# Reading a minibinder interface on peptidyl-tRNA hydrolase

The surface this binder covers is formed by two helical stretches and their neighboring loops, where leucine and methionine side chains lie among serines, asparagines and glutamates. It belongs to a peptidyl-tRNA hydrolase from the bony vertebrates (Euteleostomi).

Target sequence: MIFIIDNNRFYRLVVAAQVGHAAVGLYQALQEKNSWREMAWRWDHAGGKKIVLQGTNMAHLLELQALAMSLSLPTKLVQDAGHTQVEPGSCTVLAIIGEEEMVNNVTGSLKLL

The binder has 92 residues and faces the target with its second and third helices.

Starting design: SGEDERELRRLARRFRRIATRGMRITRRLLATPRTPDTPRRLREAKRLLIVALRIAREMAQKFGPDEPIAAELRRMLRRFARMRVEANEKHD

All structures and outcomes here come from a computational model, so they are plausible but have not been checked by experiment. Each variant is built on and compared with the baseline, meaning the best design so far.

## A60G and V85K

Binder A60, in helix 2, grazes target L112, while V85, in helix 3, rests against target A66, M69 and S70. What happens when they become glycine and lysine?

Prediction: The variant comes out behind and is set aside. The model cannot place it reliably on the target. Glycine may loosen the helix, and lysine may suit a largely nonpolar patch poorly, but their effects cannot be separated.

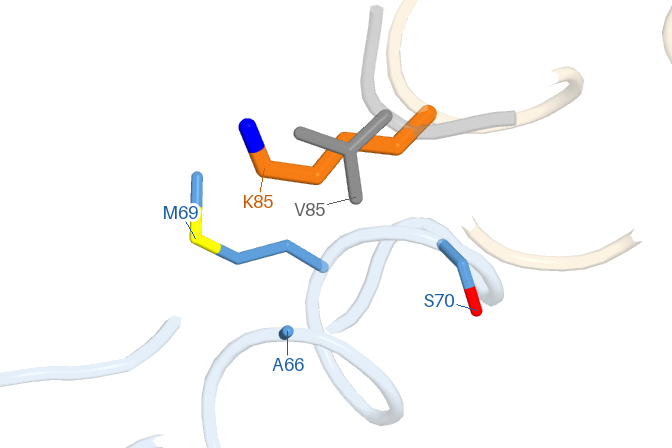
V85K beside target A66, M69 and S70, with the old side chain in gray, the new one in orange and target residues in blue. Dashes in these pictures mark polar contacts in a single prediction; the text follows the consensus of the predictions, so the two can differ.

## R84Y

In helix 3, binder R84 donates a hydrogen bond to the backbone of target S70. How does tyrosine fare in its place?

Prediction: Computed binding goes down sharply, so arginine stays. No dependable bound arrangement emerges. Perhaps the rigid ring fits poorly where a flexible side chain could reach the target backbone.

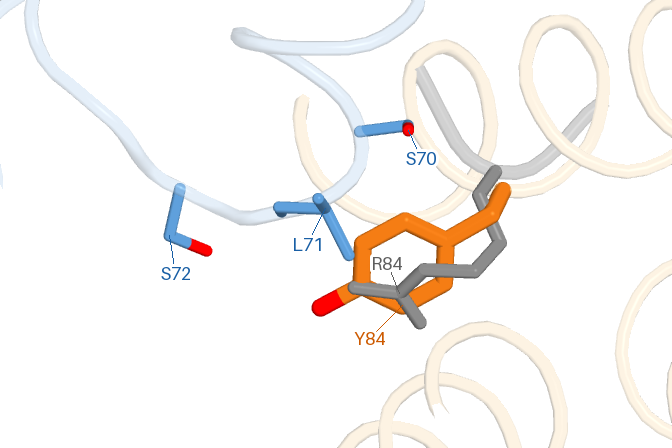
R84Y, overlaid on the earlier design's pose, with target S70, L71 and S72.

## I50L

Binder I50, in helix 2, lies against target L71 and M102. Does switching to its isomer, leucine, matter?

Prediction: The two are about level by the score, and I50 is retained. Leucine keeps both partners and adds target N105, while binder L53 trades target L71 for N105. Either greasy side chain seems able to cover this spot.

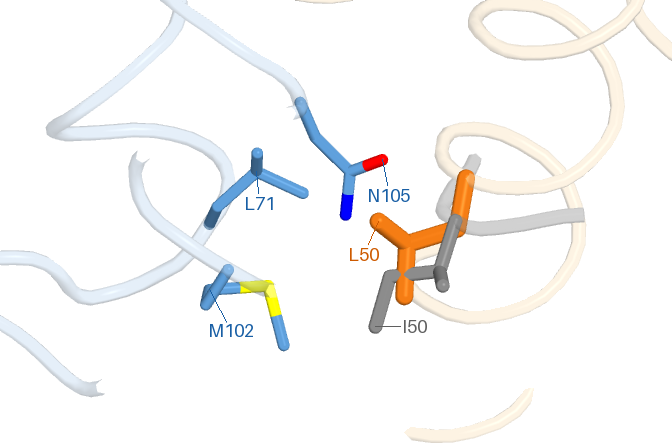
I50L with target L71, M102 and N105.

## A56I

Binder A56, also in helix 2, has no lasting contact with the target. What does the bulkier isoleucine do here?

Prediction: Predicted affinity hardly moves, and the baseline stands. Isoleucine does not engage the target either, which probably explains the indifference.

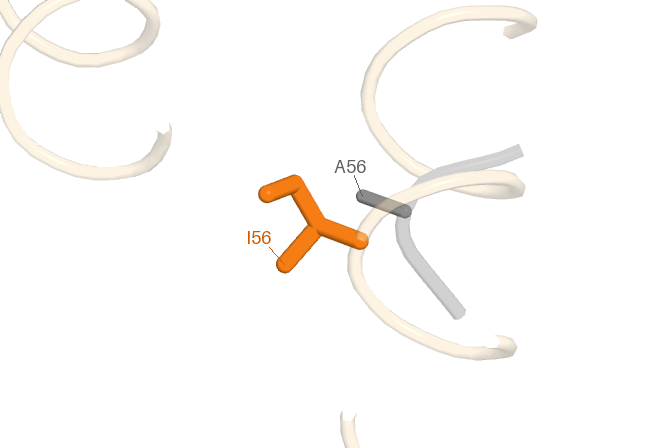
A56I, with no target residue near enough to draw.

## L53T

From helix 2, binder L53 meets target L67 and L71. What follows from substituting the smaller, more polar threonine?

Prediction: This variant underperforms badly in silico and is dropped. Its position on the target is uncertain. Threonine probably lacks the reach and nonpolar surface to cover the two leucines, and it is also less suited to a helix.

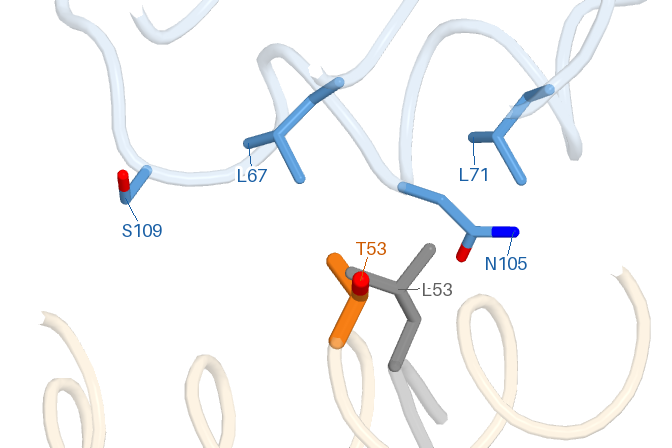
L53T with target L67, L71, N105 and S109.

## R57K

Binder R57, in helix 2, forms a hydrogen bond with target N105. Lysine carries the same charge on a shorter side chain, so how does it compare?

Prediction: Computed binding is essentially unchanged, and R57 remains. Lysine finds no regular partner on the target, suggesting that this particular hydrogen bond contributes little.

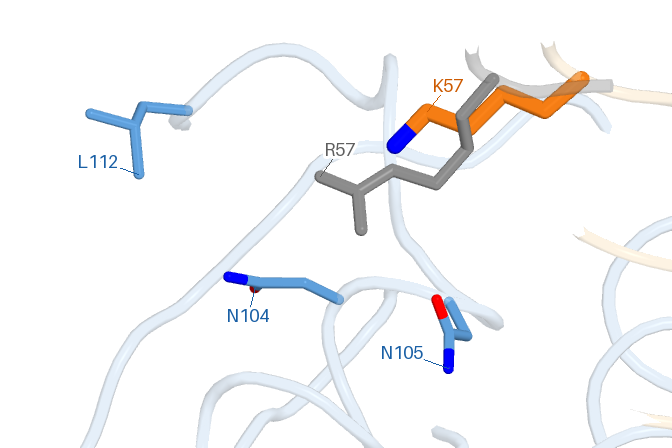
R57K with target N104, N105 and L112.

## G64Y and R84Q

Binder G64 sits in a loop without a consistent target contact, and R84 bonds to the backbone of target S70. What if they become tyrosine and glutamine?

Prediction: The pair is far inferior by the score, and neither change is kept. The model settles on no trustworthy complex. Glutamine may fall short of the target backbone, or the loop may need glycine's flexibility.

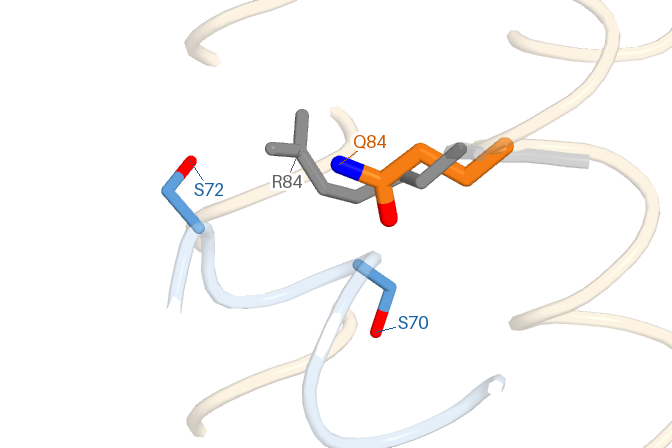
R84Q with target S70 and S72.

## L49I and R82D

Binder L49, in helix 2, leans on target S70 and L71, while R82, in helix 3, just brushes target E63 and A66. How does the design respond to isoleucine at 49 and aspartate at 82?

Prediction: Predicted affinity increases greatly, and both changes enter the baseline. The new residues make only faint contact, I49 with target S70 and L71, and D82 with target A66. Elsewhere, binder L77 now meets target L67, and binder L53 reaches target N105. The hydrogen bond to N105 passes from binder R57 to R54, and binder R78 loses its salt bridge to target E63.

The gain may come from the helices seating differently, since the direct contacts do not explain it. Neither change can be credited alone.

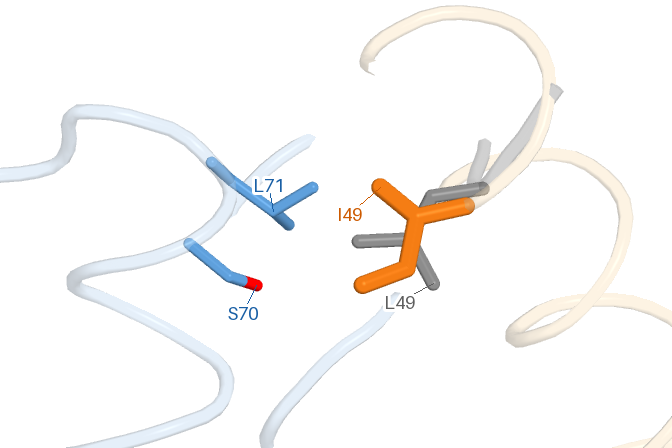
L49I with target S70 and L71.

## R78E

In the new baseline, binder R78 of helix 3 lies along target E63 and A66. What does reversing its charge do?

Prediction: The variant falls far behind, so R78 is kept. Glutamate still touches target E63, bringing two negative charges together, and their repulsion is the likely cause. Binder R54 also loses its hydrogen bond to target N105, although binder K46 gains one to the backbone of target L71.

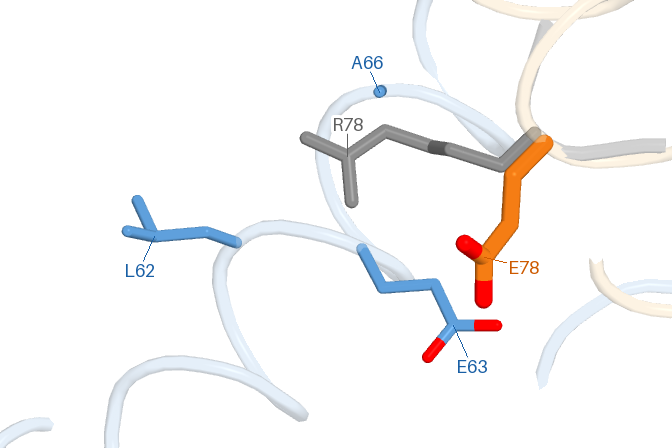
R78E with target L62, E63 and A66.

## V85F

Binder V85 now nestles against target M69 and S70. How does a larger nonpolar residue, phenylalanine, perform?

Prediction: Predicted affinity decreases steeply, and valine stays. The ring touches M69 but loses S70. Together with the earlier variant containing V85K, this suggests that the site prefers a compact side chain and that being nonpolar is not enough.

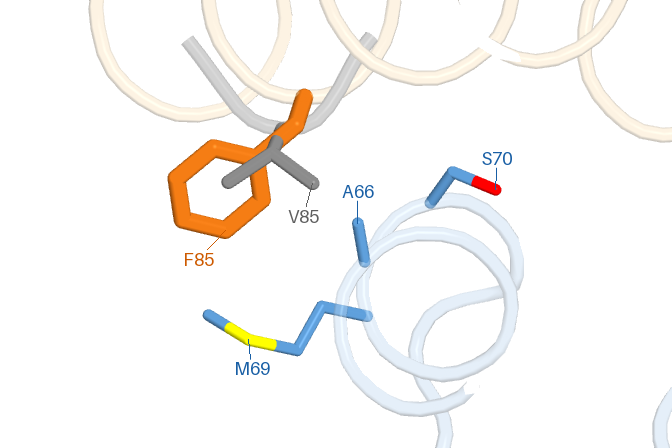
V85F with target A66, M69 and S70.

## L53M

In this baseline, the only steady partner of binder L53 is target N105. What comes of the longer, unbranched methionine?

Prediction: The variant outperforms the baseline in silico and replaces it. M53 spans target L67, L71 and N105, and binder R57 gains contact with target G108. Methionine's reach and flexibility probably let it cover the leucines while keeping the asparagine, a reading that also fits the poor result for the short threonine.

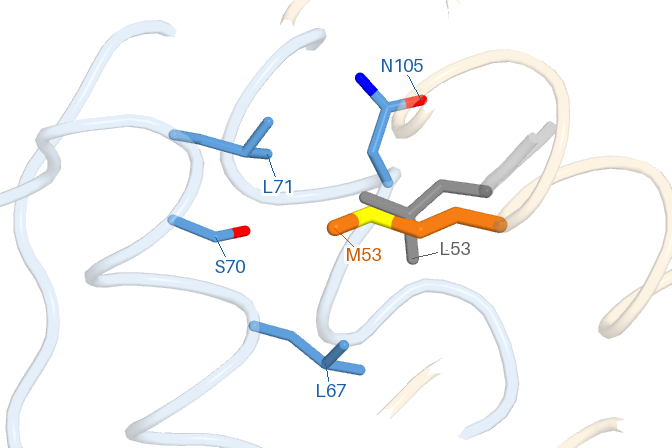
L53M with target L67, S70, L71 and N105.

## A70V

Binder A70, in helix 3, has no regular partner on the target. Does valine alter anything?

Prediction: Computed binding holds about steady, and the change is not adopted. Valine also stays clear of the target. Binder R74 and R78 gain contact with target E63, R74 through a salt bridge, with no evident benefit.

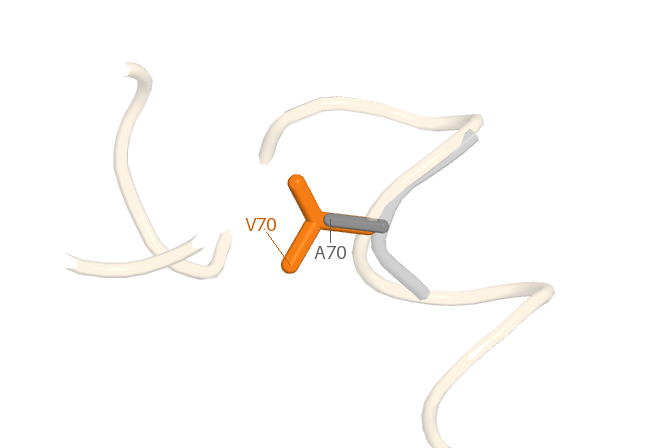
A70V, with no target residue within drawing range.

## A52V and H91F

Neither binder A52, in helix 2, nor H91, in helix 3, consistently touches the target. What do valine and phenylalanine bring to these positions?

Prediction: The variant roughly ties with the baseline, which stays. Neither new residue engages the target, so the added nonpolar surface presumably has nothing there to cover.

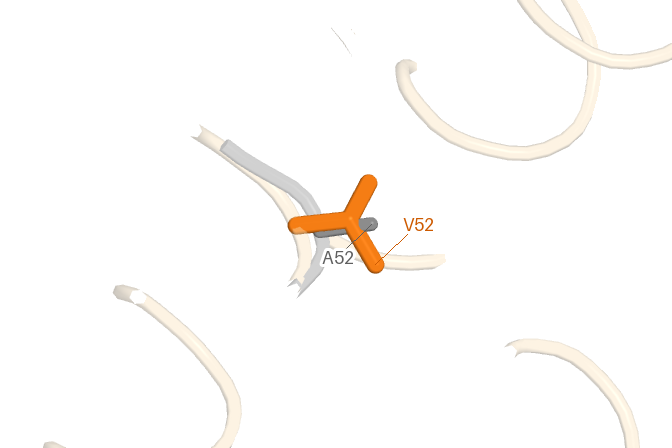
A52V, with no target residue close enough to show.

## R57H and R84L

Binder R57 now bonds to the backbone of target N104 and lies across G108 and S109. Binder R84 touches target S70 and bonds to its backbone. What happens with histidine at 57 and leucine at 84?

Prediction: The result is about even in silico, and both arginines remain. H57 bonds to the backbone of target N105 and touches N105 and G108. L84 still rests on target S70, while binder N88 supplies the backbone hydrogen bond. Binder M53 also reaches target V106, and binder R78 reaches target E63.

These replacement contacts may explain why losing R84 is tolerated here, unlike in the tyrosine and glutamine variants, though the baseline and accompanying changes differ too.

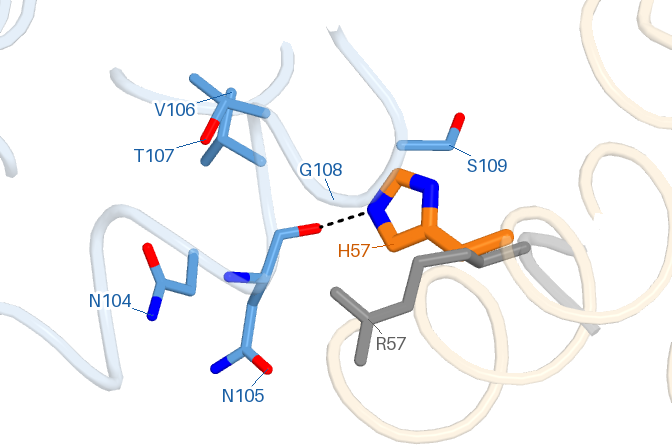
R57H with target N104, N105, V106, T107, G108 and S109.

## P39Q

Binder P39, early in helix 2, makes no sustained target contact. Does exchanging its rigid ring for glutamine have an effect?

Prediction: Predicted affinity is much the same, so proline stays. Glutamine likewise finds no partner, probably because the position lies outside the binding face.

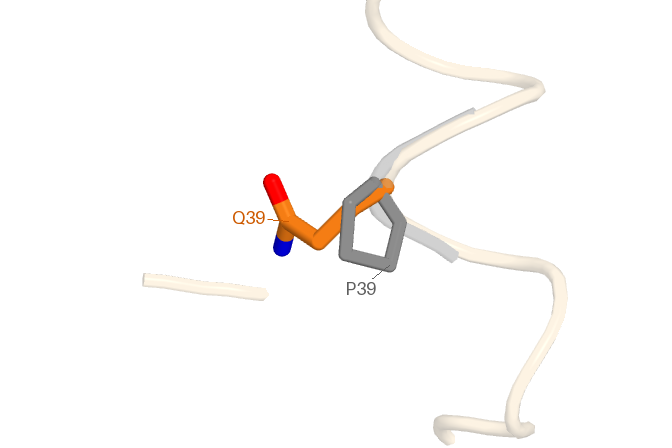
P39Q, with no target residue near enough to appear.

## P39Q and Q61R

Binder Q61, at the far end of helix 2 from P39, also lacks a stable target contact. What if arginine at 61 accompanies glutamine at 39?

Prediction: The pair comes out neither ahead nor behind and is not carried forward. Both residues remain off the interface. Binder R78 picks up contact with target E63, apparently to little effect.

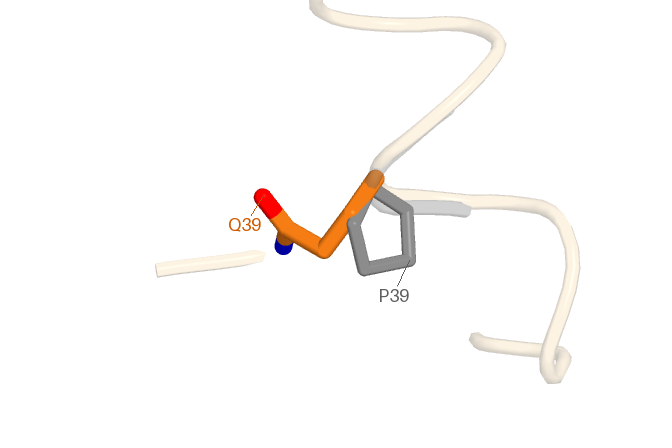
P39Q in the paired variant, with no target residue close enough to draw.

## K46E and V85E

Binder K46, in helix 2, rests on target L71, and V85 meets target M69 and S70. How do glutamates fare at both positions?

Prediction: Computed binding goes down, leaving the baseline in place. E46 only skims target L71 and M102, E85 keeps just M69, and binder R84 no longer lies snugly against target S70. Carboxylates probably suit these mostly nonpolar spots poorly, though either change could account for the loss.

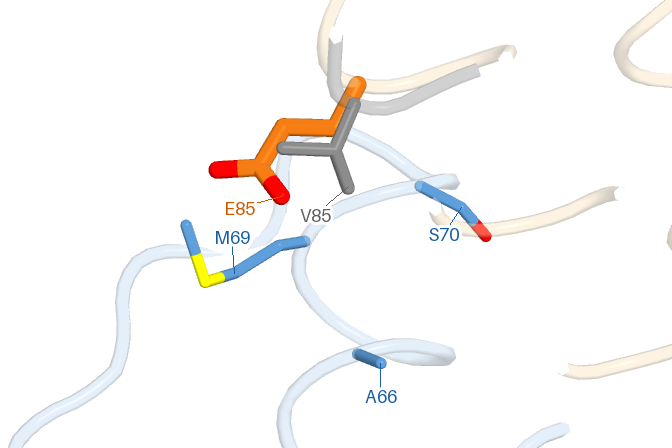
V85E with target A66, M69 and S70.

## R54P

Binder R54, in helix 2, makes a salt bridge with target E101 and a hydrogen bond with N105. What does proline do here?

Prediction: The variant is comparable by the score, and R54 is retained. Proline loses both interactions. Binder R57 leaves target G108 and bonds to the backbone of N105, while binder R74 forms a salt bridge with target E63. These may compensate, but proline usually disrupts a helix, and the contacts do not fully explain the tolerance.

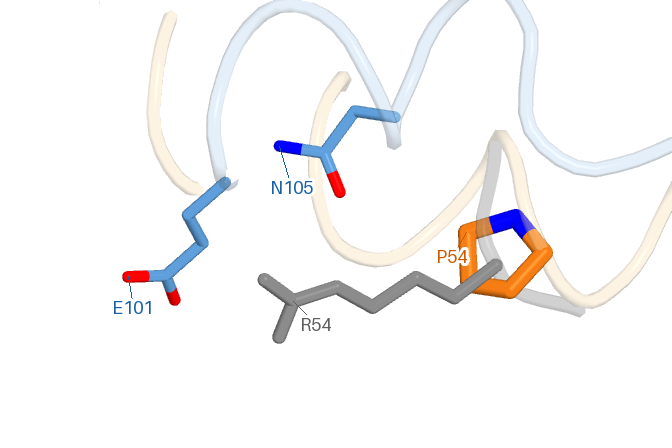
R54P with target E101 and N105.

## L49I, L53M and R82D together

The best design of the series carries these three changes and comes out far ahead of the start in the prediction, with a confidently modelled interface.

Final design: SGEDERELRRLARRFRRIATRGMRITRRLLATPRTPDTPRRLREAKRLIIVAMRIAREMAQKFGPDEPIAAELRRMLRRFADMRVEANEKHD

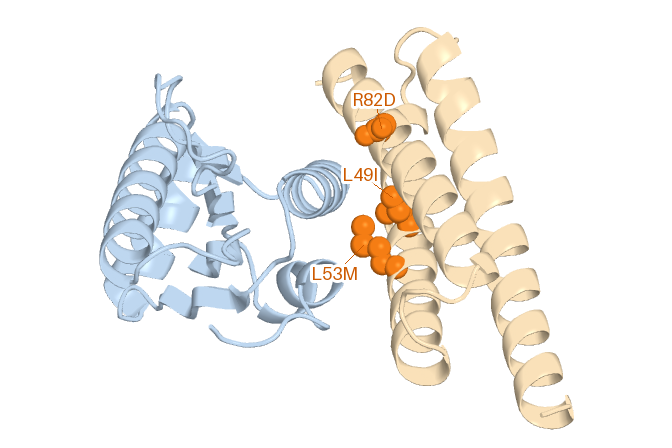
The whole final complex, with the target in pale blue, the binder in pale orange and side chains that differ from the start as orange spheres.

## What this target wants from a binder

The predictions favor nonpolar cover over target L67, L71 and M102. Binder position 53 is central and does best, among the residues tried, with a long, flexible methionine that also reaches target N105. Around it, binder 50 accepts isoleucine or leucine, binder L77 and A81 cover target L67, and binder K46 lies on target L71. Binder I49 and D82 are favored as a pair, and a compact valine at 85 suits target M69 and S70.

The polar contacts appear more adaptable. A hydrogen bond to the backbone of target S70 seems worth preserving, whether from binder R84 or N88. Binder R54 and R57 engage the target from E101 to S109, yet each can be replaced at little predicted cost.

The predictions argue against a short polar residue at binder 53, an aromatic ring at 84 or 85, and a negative charge at 78 beside target E63. Charge at binder 85 also looks unfavorable, though it appears only alongside other changes. Changes confined to positions off the binding face leave computed binding about where it is.